Side-chain swaps in a minibinder against Rv1506c

The target is the putative methyltransferase Rv1506c from Mycobacterium tuberculosis.

Target sequence: MRIVNAADPFSINDLGCGYGALLDYLDARGFKTDYTGIDVSPEMVRAAALRFEGRANADFICAARIDREADYSVASGIFNVRLKSLDTEWCAHIEATLDMLNAASRRGFSFNCLTSYSDASKMRDDLYYADPCALFDLCKRRYSKSVALLHDYGLYEFTILVRKAS

Starting sequence of the 72-residue binder: MSRGERMFKAMKIRALSKKRKLSKEEIKFLEEVVKDYEENIEEYQSNQYQYAPSFEIGYKDIKKVLEEIKSQ

In silico complex, binder last:
Amino acid sequence: MRIVNAADPFSINDLGCGYGALLDYLDARGFKTDYTGIDVSPEMVRAAALRFEGRANADFICAARIDREADYSVASGIFNVRLKSLDTEWCAHIEATLDMLNAASRRGFSFNCLTSYSDASKMRDDLYYADPCALFDLCKRRYSKSVALLHDYGLYEFTILVRKAS
Amino acid sequence: MSRGERMFKAMKIRALSKKRKLSKEEIKFLEEVVKDYEENIEEYQSNQYQYAPSFEIGYKDIKKVLEEIKSQ
């Protein structure tokens, strides 16, 4: 969670939360968070809620949208499986989702994608491989002067961090 | 029963294990879920599978319940 450098408590939206892996990660590192997990799958949300039953600092919501403003938002692993969507349709979906993350995040947001620098022989038609430079440029032009592109950690993916002026 | 439905039922049984002793049938279901994951690990761990990280978490949680029961 490179976007969060503060030692103080913070609020965070986890778009596409699944079973709540991000909350496990934050808890394991001693972060104090007001966490909201959002997922379109009622099965994922119900399972996450069961896993974290009794946690006062966690909510799980079955929705396609982020309904509350937080210090940060994260979208991990949600831009990869496009199935049969056209590239243009999927690109529009990504851009709309980034606009939502920006609007919901007071201090910044982050997301990851599979990279267009992946080996062509291993690429699949049902996955979307984003141009990391194009998304970096879009984020710089639309959201903040403070944008990081992380593509140095040995996976076929990249992460973009957008930091907003405080 | 889909993999999602099977895992969700397993997670409900795990939640019950925090409240009471599991029945033999409940334990058998958890064992079947663990066996299915381990026998199909490549498919479960594929990057193409949107919920692969969640199913890995579920698998680990369920296996931990079974290990705790065995140690009793």

All structures and outcomes described here come from computational predictions of the binding interface, and none has been measured.

Judged against the starting sequence, which is the first running best, Gly4His with Arg14Trp confers diminished predicted binding. Both sites lie in the binder's first helix and originally only graze the target. His4 now rests on the target's Glu43 and Met44, and Trp14 on its Arg51, while binder Ile57 loses contact with that arginine. The tryptophan may be displacing a useful partner, although the two swaps cannot be judged separately. Neither is kept.

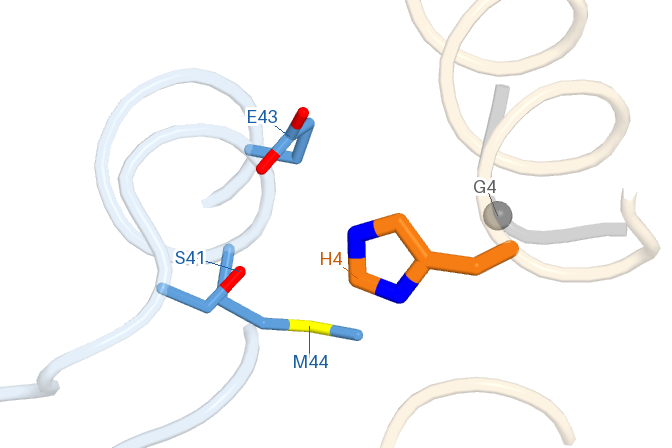
Gly4His beside Ser41, Glu43 and Met44 of the target, with the old side chain in gray, the new one in orange and target residues in blue. These views use one predicted model apiece and draw its polar contacts as dashes; the text counts only contacts that most of the models share.

With Ser54Val, predicted binding comes out far weaker than for the running best. Ser54, in the binder's third helix, lies against target Tyr19 and hydrogen bonds to its backbone. Valine has no hydroxyl and branches close to the main chain, so it probably both forfeits the bond and crowds the site. The variant cannot be placed reliably on the target, and serine stays.

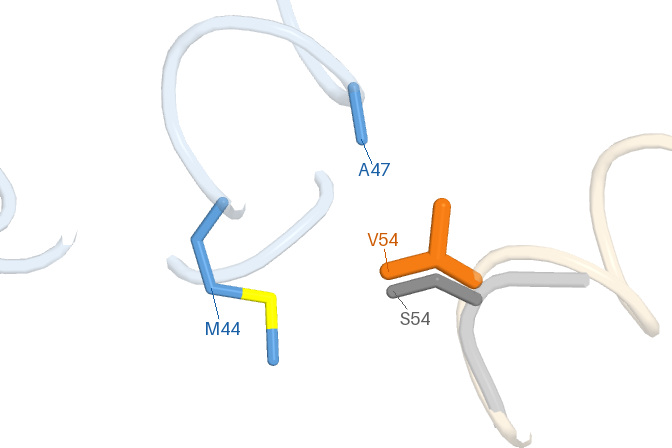
Ser54Val near target Met44 and Ala47, with the old binder laid onto the new pose.

As for Lys24Asp, modelled binding is essentially unaffected. Position 24, in the binder's second helix, makes no lasting contact with the target with either charge. Small changes elsewhere appear to cancel: binder Lys19 gains a salt bridge to target Glu53, for example, while binder Ile57 leaves target Arg51. The swap is not carried forward.

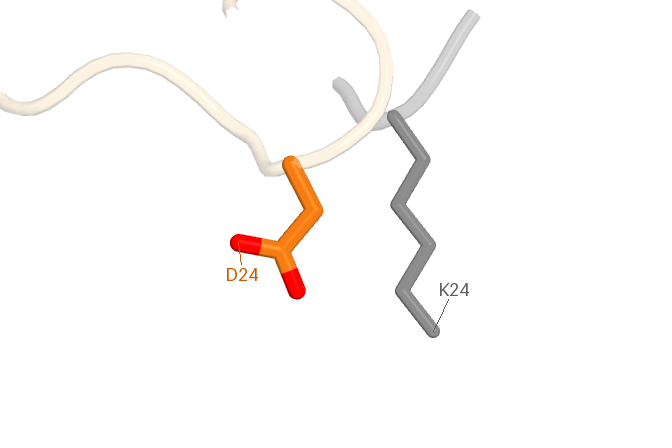
Lys24Asp in the binder, with no target residue close enough to be drawn.

One would expect the Asp61Tyr variant to bind far more weakly than the running best. Asp61, on the binder's third helix, forms a salt bridge with target Arg51. Tyrosine replaces the compact negative group with a large neutral ring, and no dependable complex emerges. The lost charge pairing is a likely cause, though bulk may contribute. Aspartate is retained.

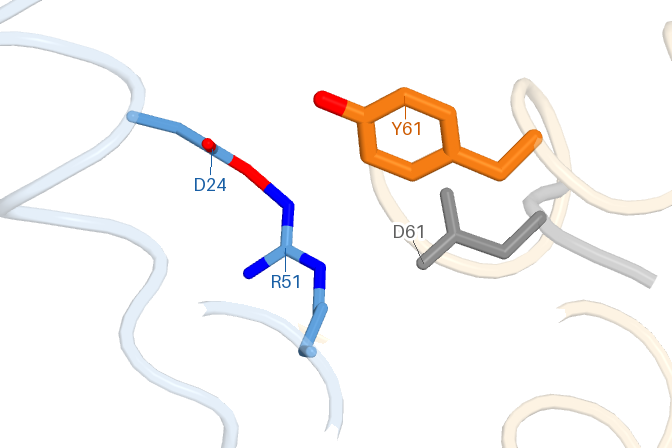
Asp61Tyr with target Asp24 and Arg51.

The predicted verdict on Phe8Tyr with Tyr51Trp is much worse binding. In the binder's first helix, Phe8 covers the target's Arg46, Ala47 and Leu50. In its third, Tyr51 hydrogen bonds to target Asp39 and leans on target Met44. The design adds a hydroxyl at a largely nonpolar contact and removes one suited to a carboxylate. Either could explain why its placement becomes uncertain, and both swaps are dropped.

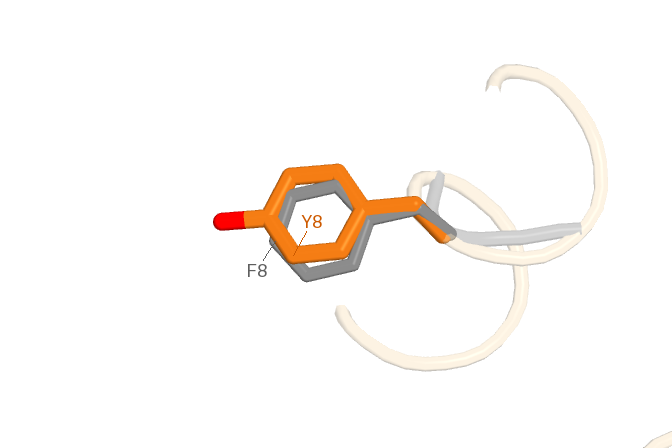
Phe8Tyr, with the old binder laid onto the new pose and no target residue near enough to draw.

Within the binder, Phe8Gln with Ile57Tyr greatly decreases predicted affinity, leaving no trustworthy binding geometry. Glutamine puts a polar amide where the ring meets target Ala47 and Leu50. Tyrosine needs more room than Ile57, which sits in the third helix against target Ala21 and Arg51. Lost nonpolar packing and crowding are both plausible, and the running best stands.

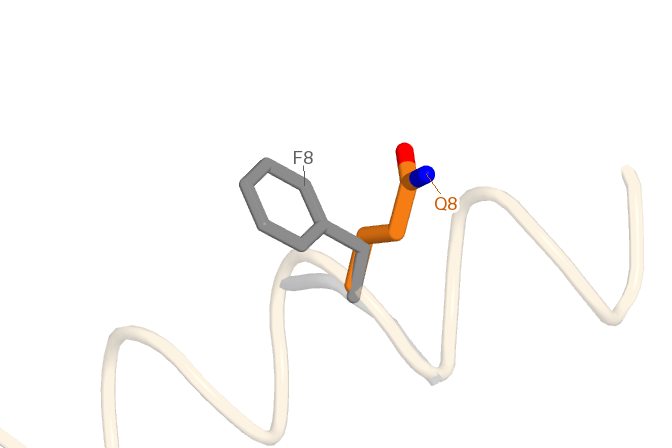
Phe8Gln, with the old binder superimposed on the new pose and no target residue within drawing range.

Set against the running best, Lys12Met confers weaker computed binding. Lys12, in the binder's first helix, only brushes target Leu50, whereas methionine lies across the target's Arg46, Ala47 and Leu50. However, the binder shifts: its Phe8 moves from target Arg46 toward Glu43 and Met44, and its Met7 leaves target Tyr19. The local gain seems to disturb the wider fit, so lysine stays.

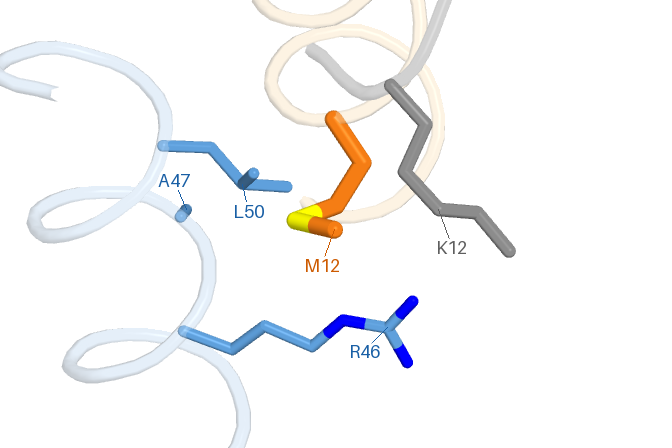
Lys12Met with target Arg46, Ala47 and Leu50.

With Tyr51Val and Ser54Met, modelled binding comes out far weaker, and the binder finds no convincing position. These third-helix swaps remove the hydroxyls that bond to target Asp39 and the backbone of target Tyr19. Valine is probably too short to replace the ring on target Met44, and methionine may be too long for the serine's site. Neither is adopted.

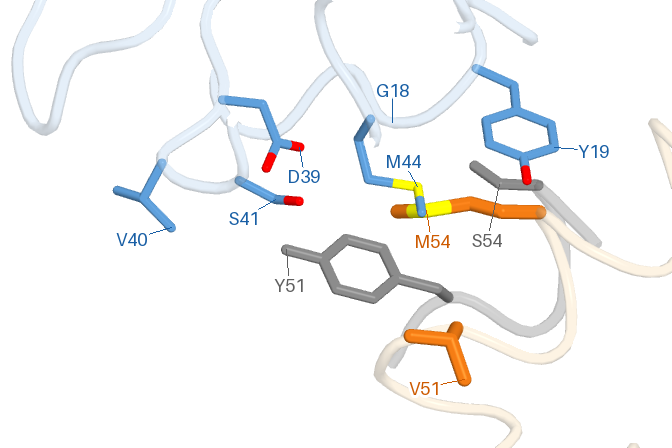
Ser54Met and Tyr51Val among target Gly18, Tyr19, Asp39, Val40, Ser41 and Met44.

In the case of Phe8Ile with Gln48Phe, predicted binding improves. Ile8 keeps the contacts with target Arg46 and Ala47 and trades Leu50 for Glu43, while binder Met11 and Lys12 take over the packing on Leu50. The smaller side chain may let the first helix settle more evenly. In a binder loop, Gln48 hydrogen bonds to target Arg124 and touches target Leu127, but Phe48 has no regular partner. Binder Tyr51 also loses its bond to target Asp39 in this model. The contacts thus explain the gain only partly, and neither swap can take sole credit. Both enter the running best.

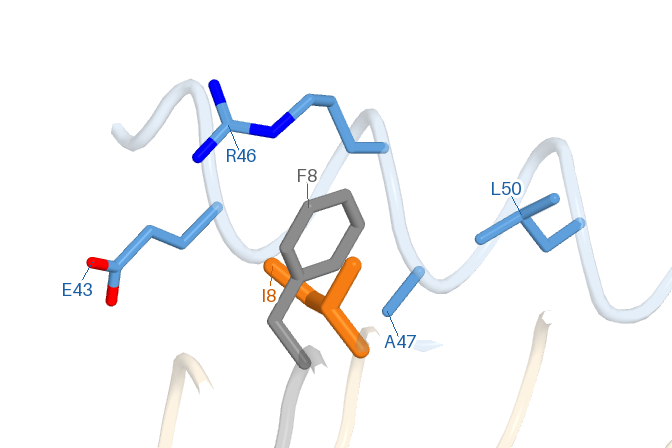
Phe8Ile with target Glu43, Arg46, Ala47 and Leu50.

One would expect the Gly4Ser variant to bind slightly more tightly than this new running best. Glycine just grazes target Glu43, and serine makes no persistent contact, but binder Glu5 no longer sits close to the like charge of Glu43. Reduced repulsion, or a first helix made steadier by replacing glycine, could account for the small gain. Ser4 is carried forward.

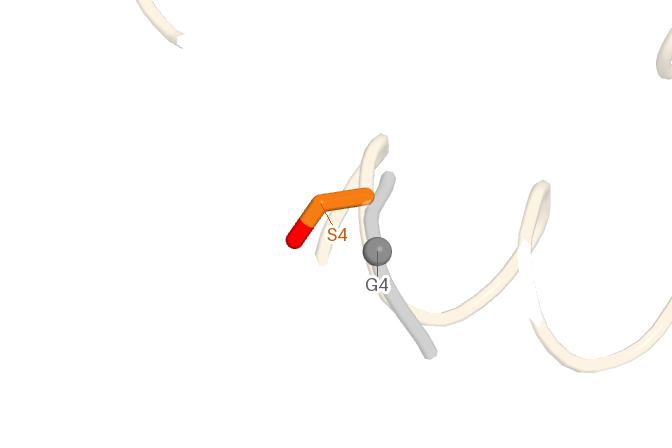
Gly4Ser, with the old binder laid onto the new pose and no target residue close enough to show.

The computed verdict on Ser54Glu with Asp61Asn is sharply worsened binding, with no reliable arrangement of the two proteins. Glutamate brings a long, charged side chain to the site where serine meets target Tyr19 and Met44. Asparagine keeps roughly the shape of aspartate but cannot form the salt bridge with target Arg51. Either change may be responsible, and both are discarded.

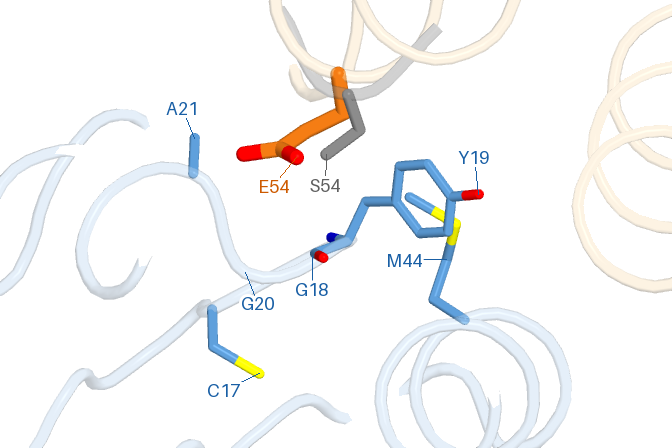
Ser54Glu with the target's Cys17 to Ala21 and Met44.

Within the binder, Met11Phe with Ser54Glu greatly decreases expected affinity. Met11, in the first helix, touches target Tyr19, and phenylalanine reaches target Ala47 as well. Glu54 presses against the target's Gly18, Tyr19 and Met44 but lacks the serine's backbone hydrogen bond. Burying an unpaired charge plausibly outweighs the added contacts, which include a bond from binder Tyr49 to target Arg124. The pair is not kept.

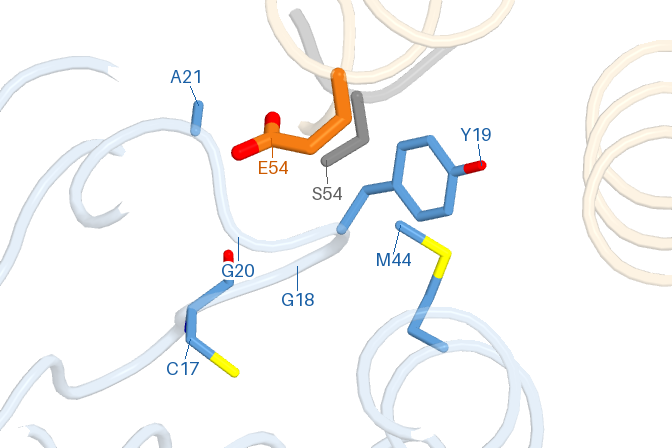
Ser54Glu beside target residues including Gly18, Tyr19 and Met44.

Compared with the running best, Phe55Tyr with Asp61Arg confers greatly diminished predicted binding, and the complex is too uncertain to inspect. Phe55, in the binder's third helix, rests on target Met44, where a hydroxyl may be unwelcome. Arginine at position 61 would face target Arg51 with a like charge, presumably turning attraction into repulsion. Both original residues remain.

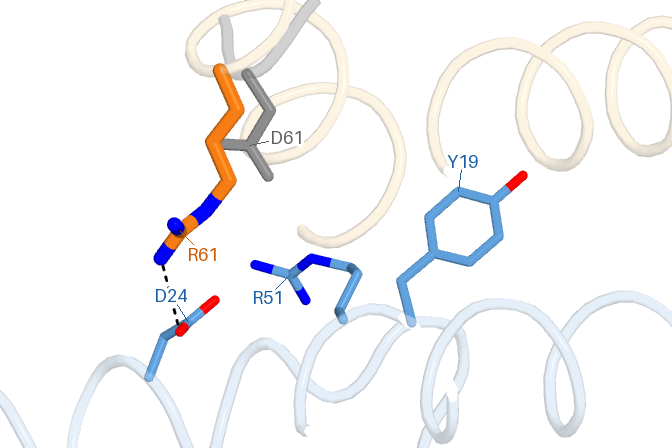
Asp61Arg with target Tyr19, Asp24 and Arg51.

With Gln50Tyr and Gly58Trp, computed binding comes out far weaker. Gln50, in a binder loop, lightly touches target Gly77 and Val81, and Gly58, in the third helix, skims target Tyr19. Light contact need not mean spare room, and either ring might hold the binder away from the surface. No credible complex is available to settle the point, and the design is set aside.

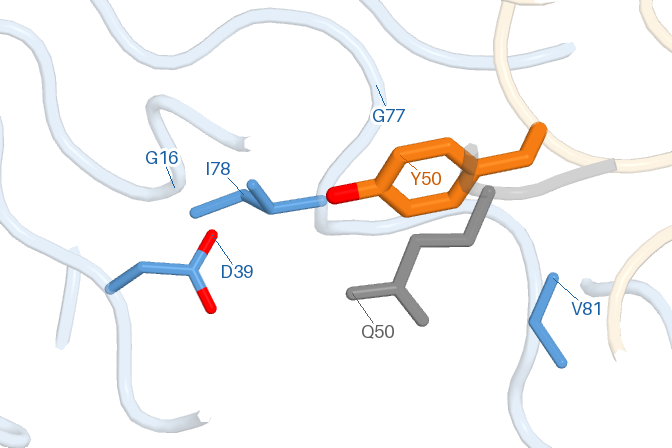
Gln50Tyr with target Gly16, Asp39, Gly77, Ile78 and Val81.

As for Ile57Glu, predicted binding is about unchanged. In the running best, binder Ile57 lies on target Tyr19 and Ala21. Glutamate keeps the Tyr19 contact and gains a salt bridge to target Arg51, but leaves Ala21 and approaches the negative charge of target Asp24. These effects appear to balance, and isoleucine stays.

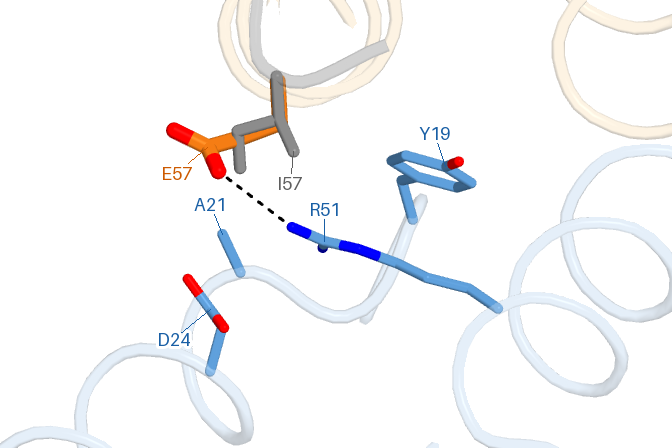
Ile57Glu with target Tyr19, Ala21, Asp24 and Arg51.

One would expect the design with Tyr51Arg and Ile57Tyr to bind far more weakly. In the running best, binder Tyr51 fits against the target's Gly18, Asp39 and Met44 and again hydrogen bonds to Asp39. Arginine could in principle pair with that aspartate, yet no well-defined complex results. The ring's shape may matter, or Tyr57 may crowd target Ala21, as it may have done alongside Phe8Gln. Neither swap is kept.

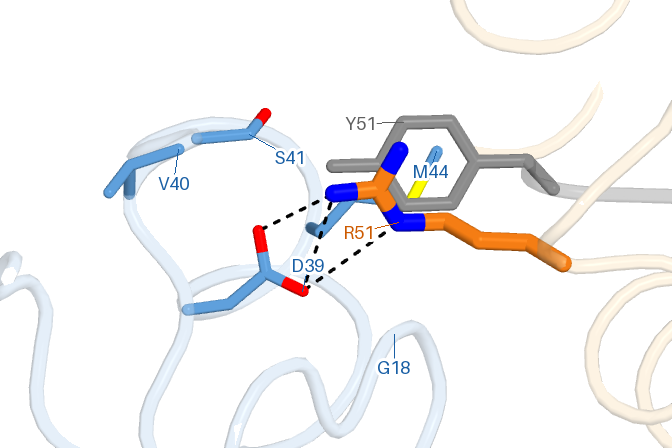
Tyr51Arg with target Gly18, Asp39, Val40, Ser41 and Met44.

The modelled verdict on Ser54Tyr is much worse binding, with no secure placement on the target. Tyrosine has a hydroxyl, but holds it much farther from the helix than serine does. The site against target Tyr19 and Met44 therefore seems to require small size as well as hydrogen bonding. Serine is retained.

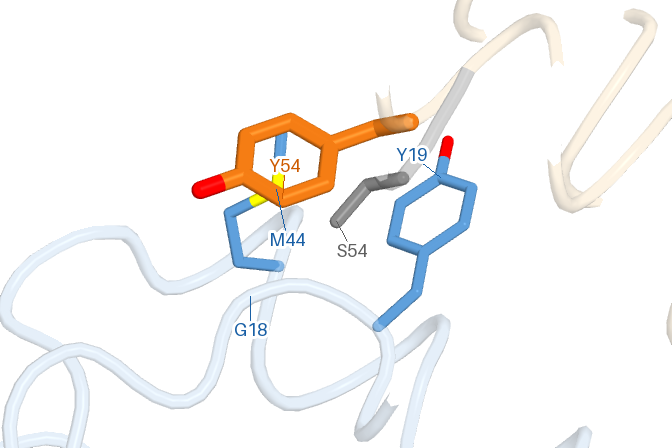
Ser54Tyr with target Gly18, Tyr19 and Met44.

Within the binder, Met11Phe with Ala52Ser increases predicted affinity. Where methionine touches only target Tyr19, Phe11 spans Tyr19, Ala47, Leu50 and Arg51, bridging a target loop and helix. Position 52, in the binder's third helix, has no consistent target contact before or after. The ring is the more evident explanation, though neither swap is tested alone, and the result suggests that Glu54 was the liability in the earlier Met11Phe design. Both swaps are kept.

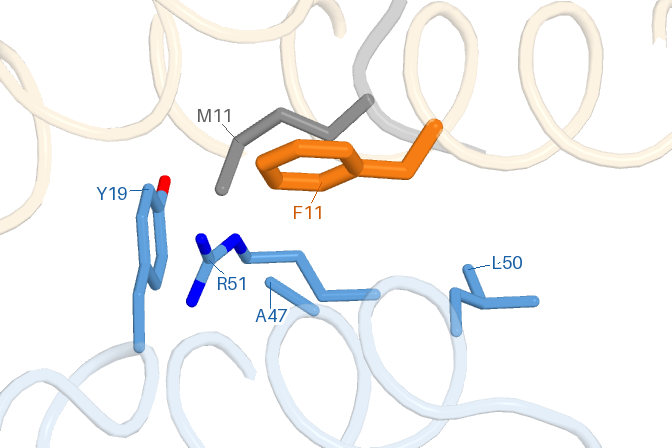
Met11Phe with target Tyr19, Ala47, Leu50 and Arg51, the old binder laid onto the new pose.

The best design overall carries Gly4Ser, Phe8Ile, Met11Phe, Gln48Phe and Ala52Ser. It is predicted to bind far better than the start, through a confidently modelled interface.

Final sequence: MSRSERMIKAFKIRALSKKRKLSKEEIKFLEEVVKDYEENIEEYQSNFYQYSPSFEIGYKDIKKVLEEIKSQ

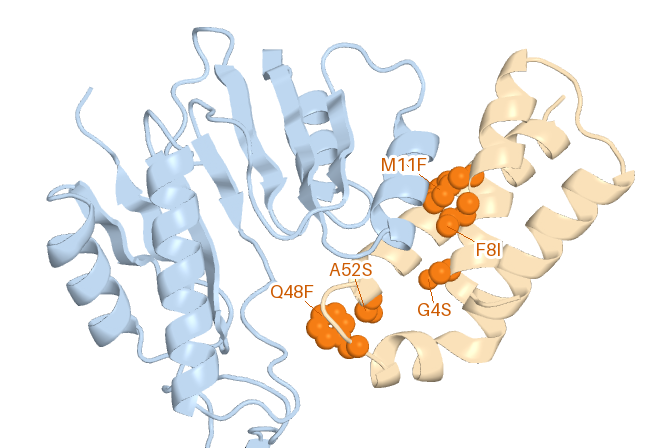
The whole final complex, with the target in pale blue, the binder in pale orange and side chains that differ from the start as orange spheres.

The predictions favor a binder whose third helix supplies three polar anchors: Tyr51 for target Asp39, a small Ser54 for the backbone of target Tyr19, and a negative Asp61 for target Arg51. Between them, binder Phe55 and Ile57 cover target Met44 and Ala21, with glutamate also tolerated at 57. On the first helix they favor fitted nonpolar side chains, with Met7 on target Tyr19, Ile8 against target Glu43, Arg46 and Ala47, and Phe11 reaching from target Tyr19 to Leu50 and Arg51. Binder Ser4 and Lys12 flank this patch, touching target Glu43 and Leu50 in the final model. The predictions disfavor larger residues at binder position 54 and loss of the negative charge at 61. On the less direct evidence of paired swaps, they also argue against replacing Tyr51, adding polar groups at 8, or introducing bulky rings at 4, 14, 50, 57 or 58.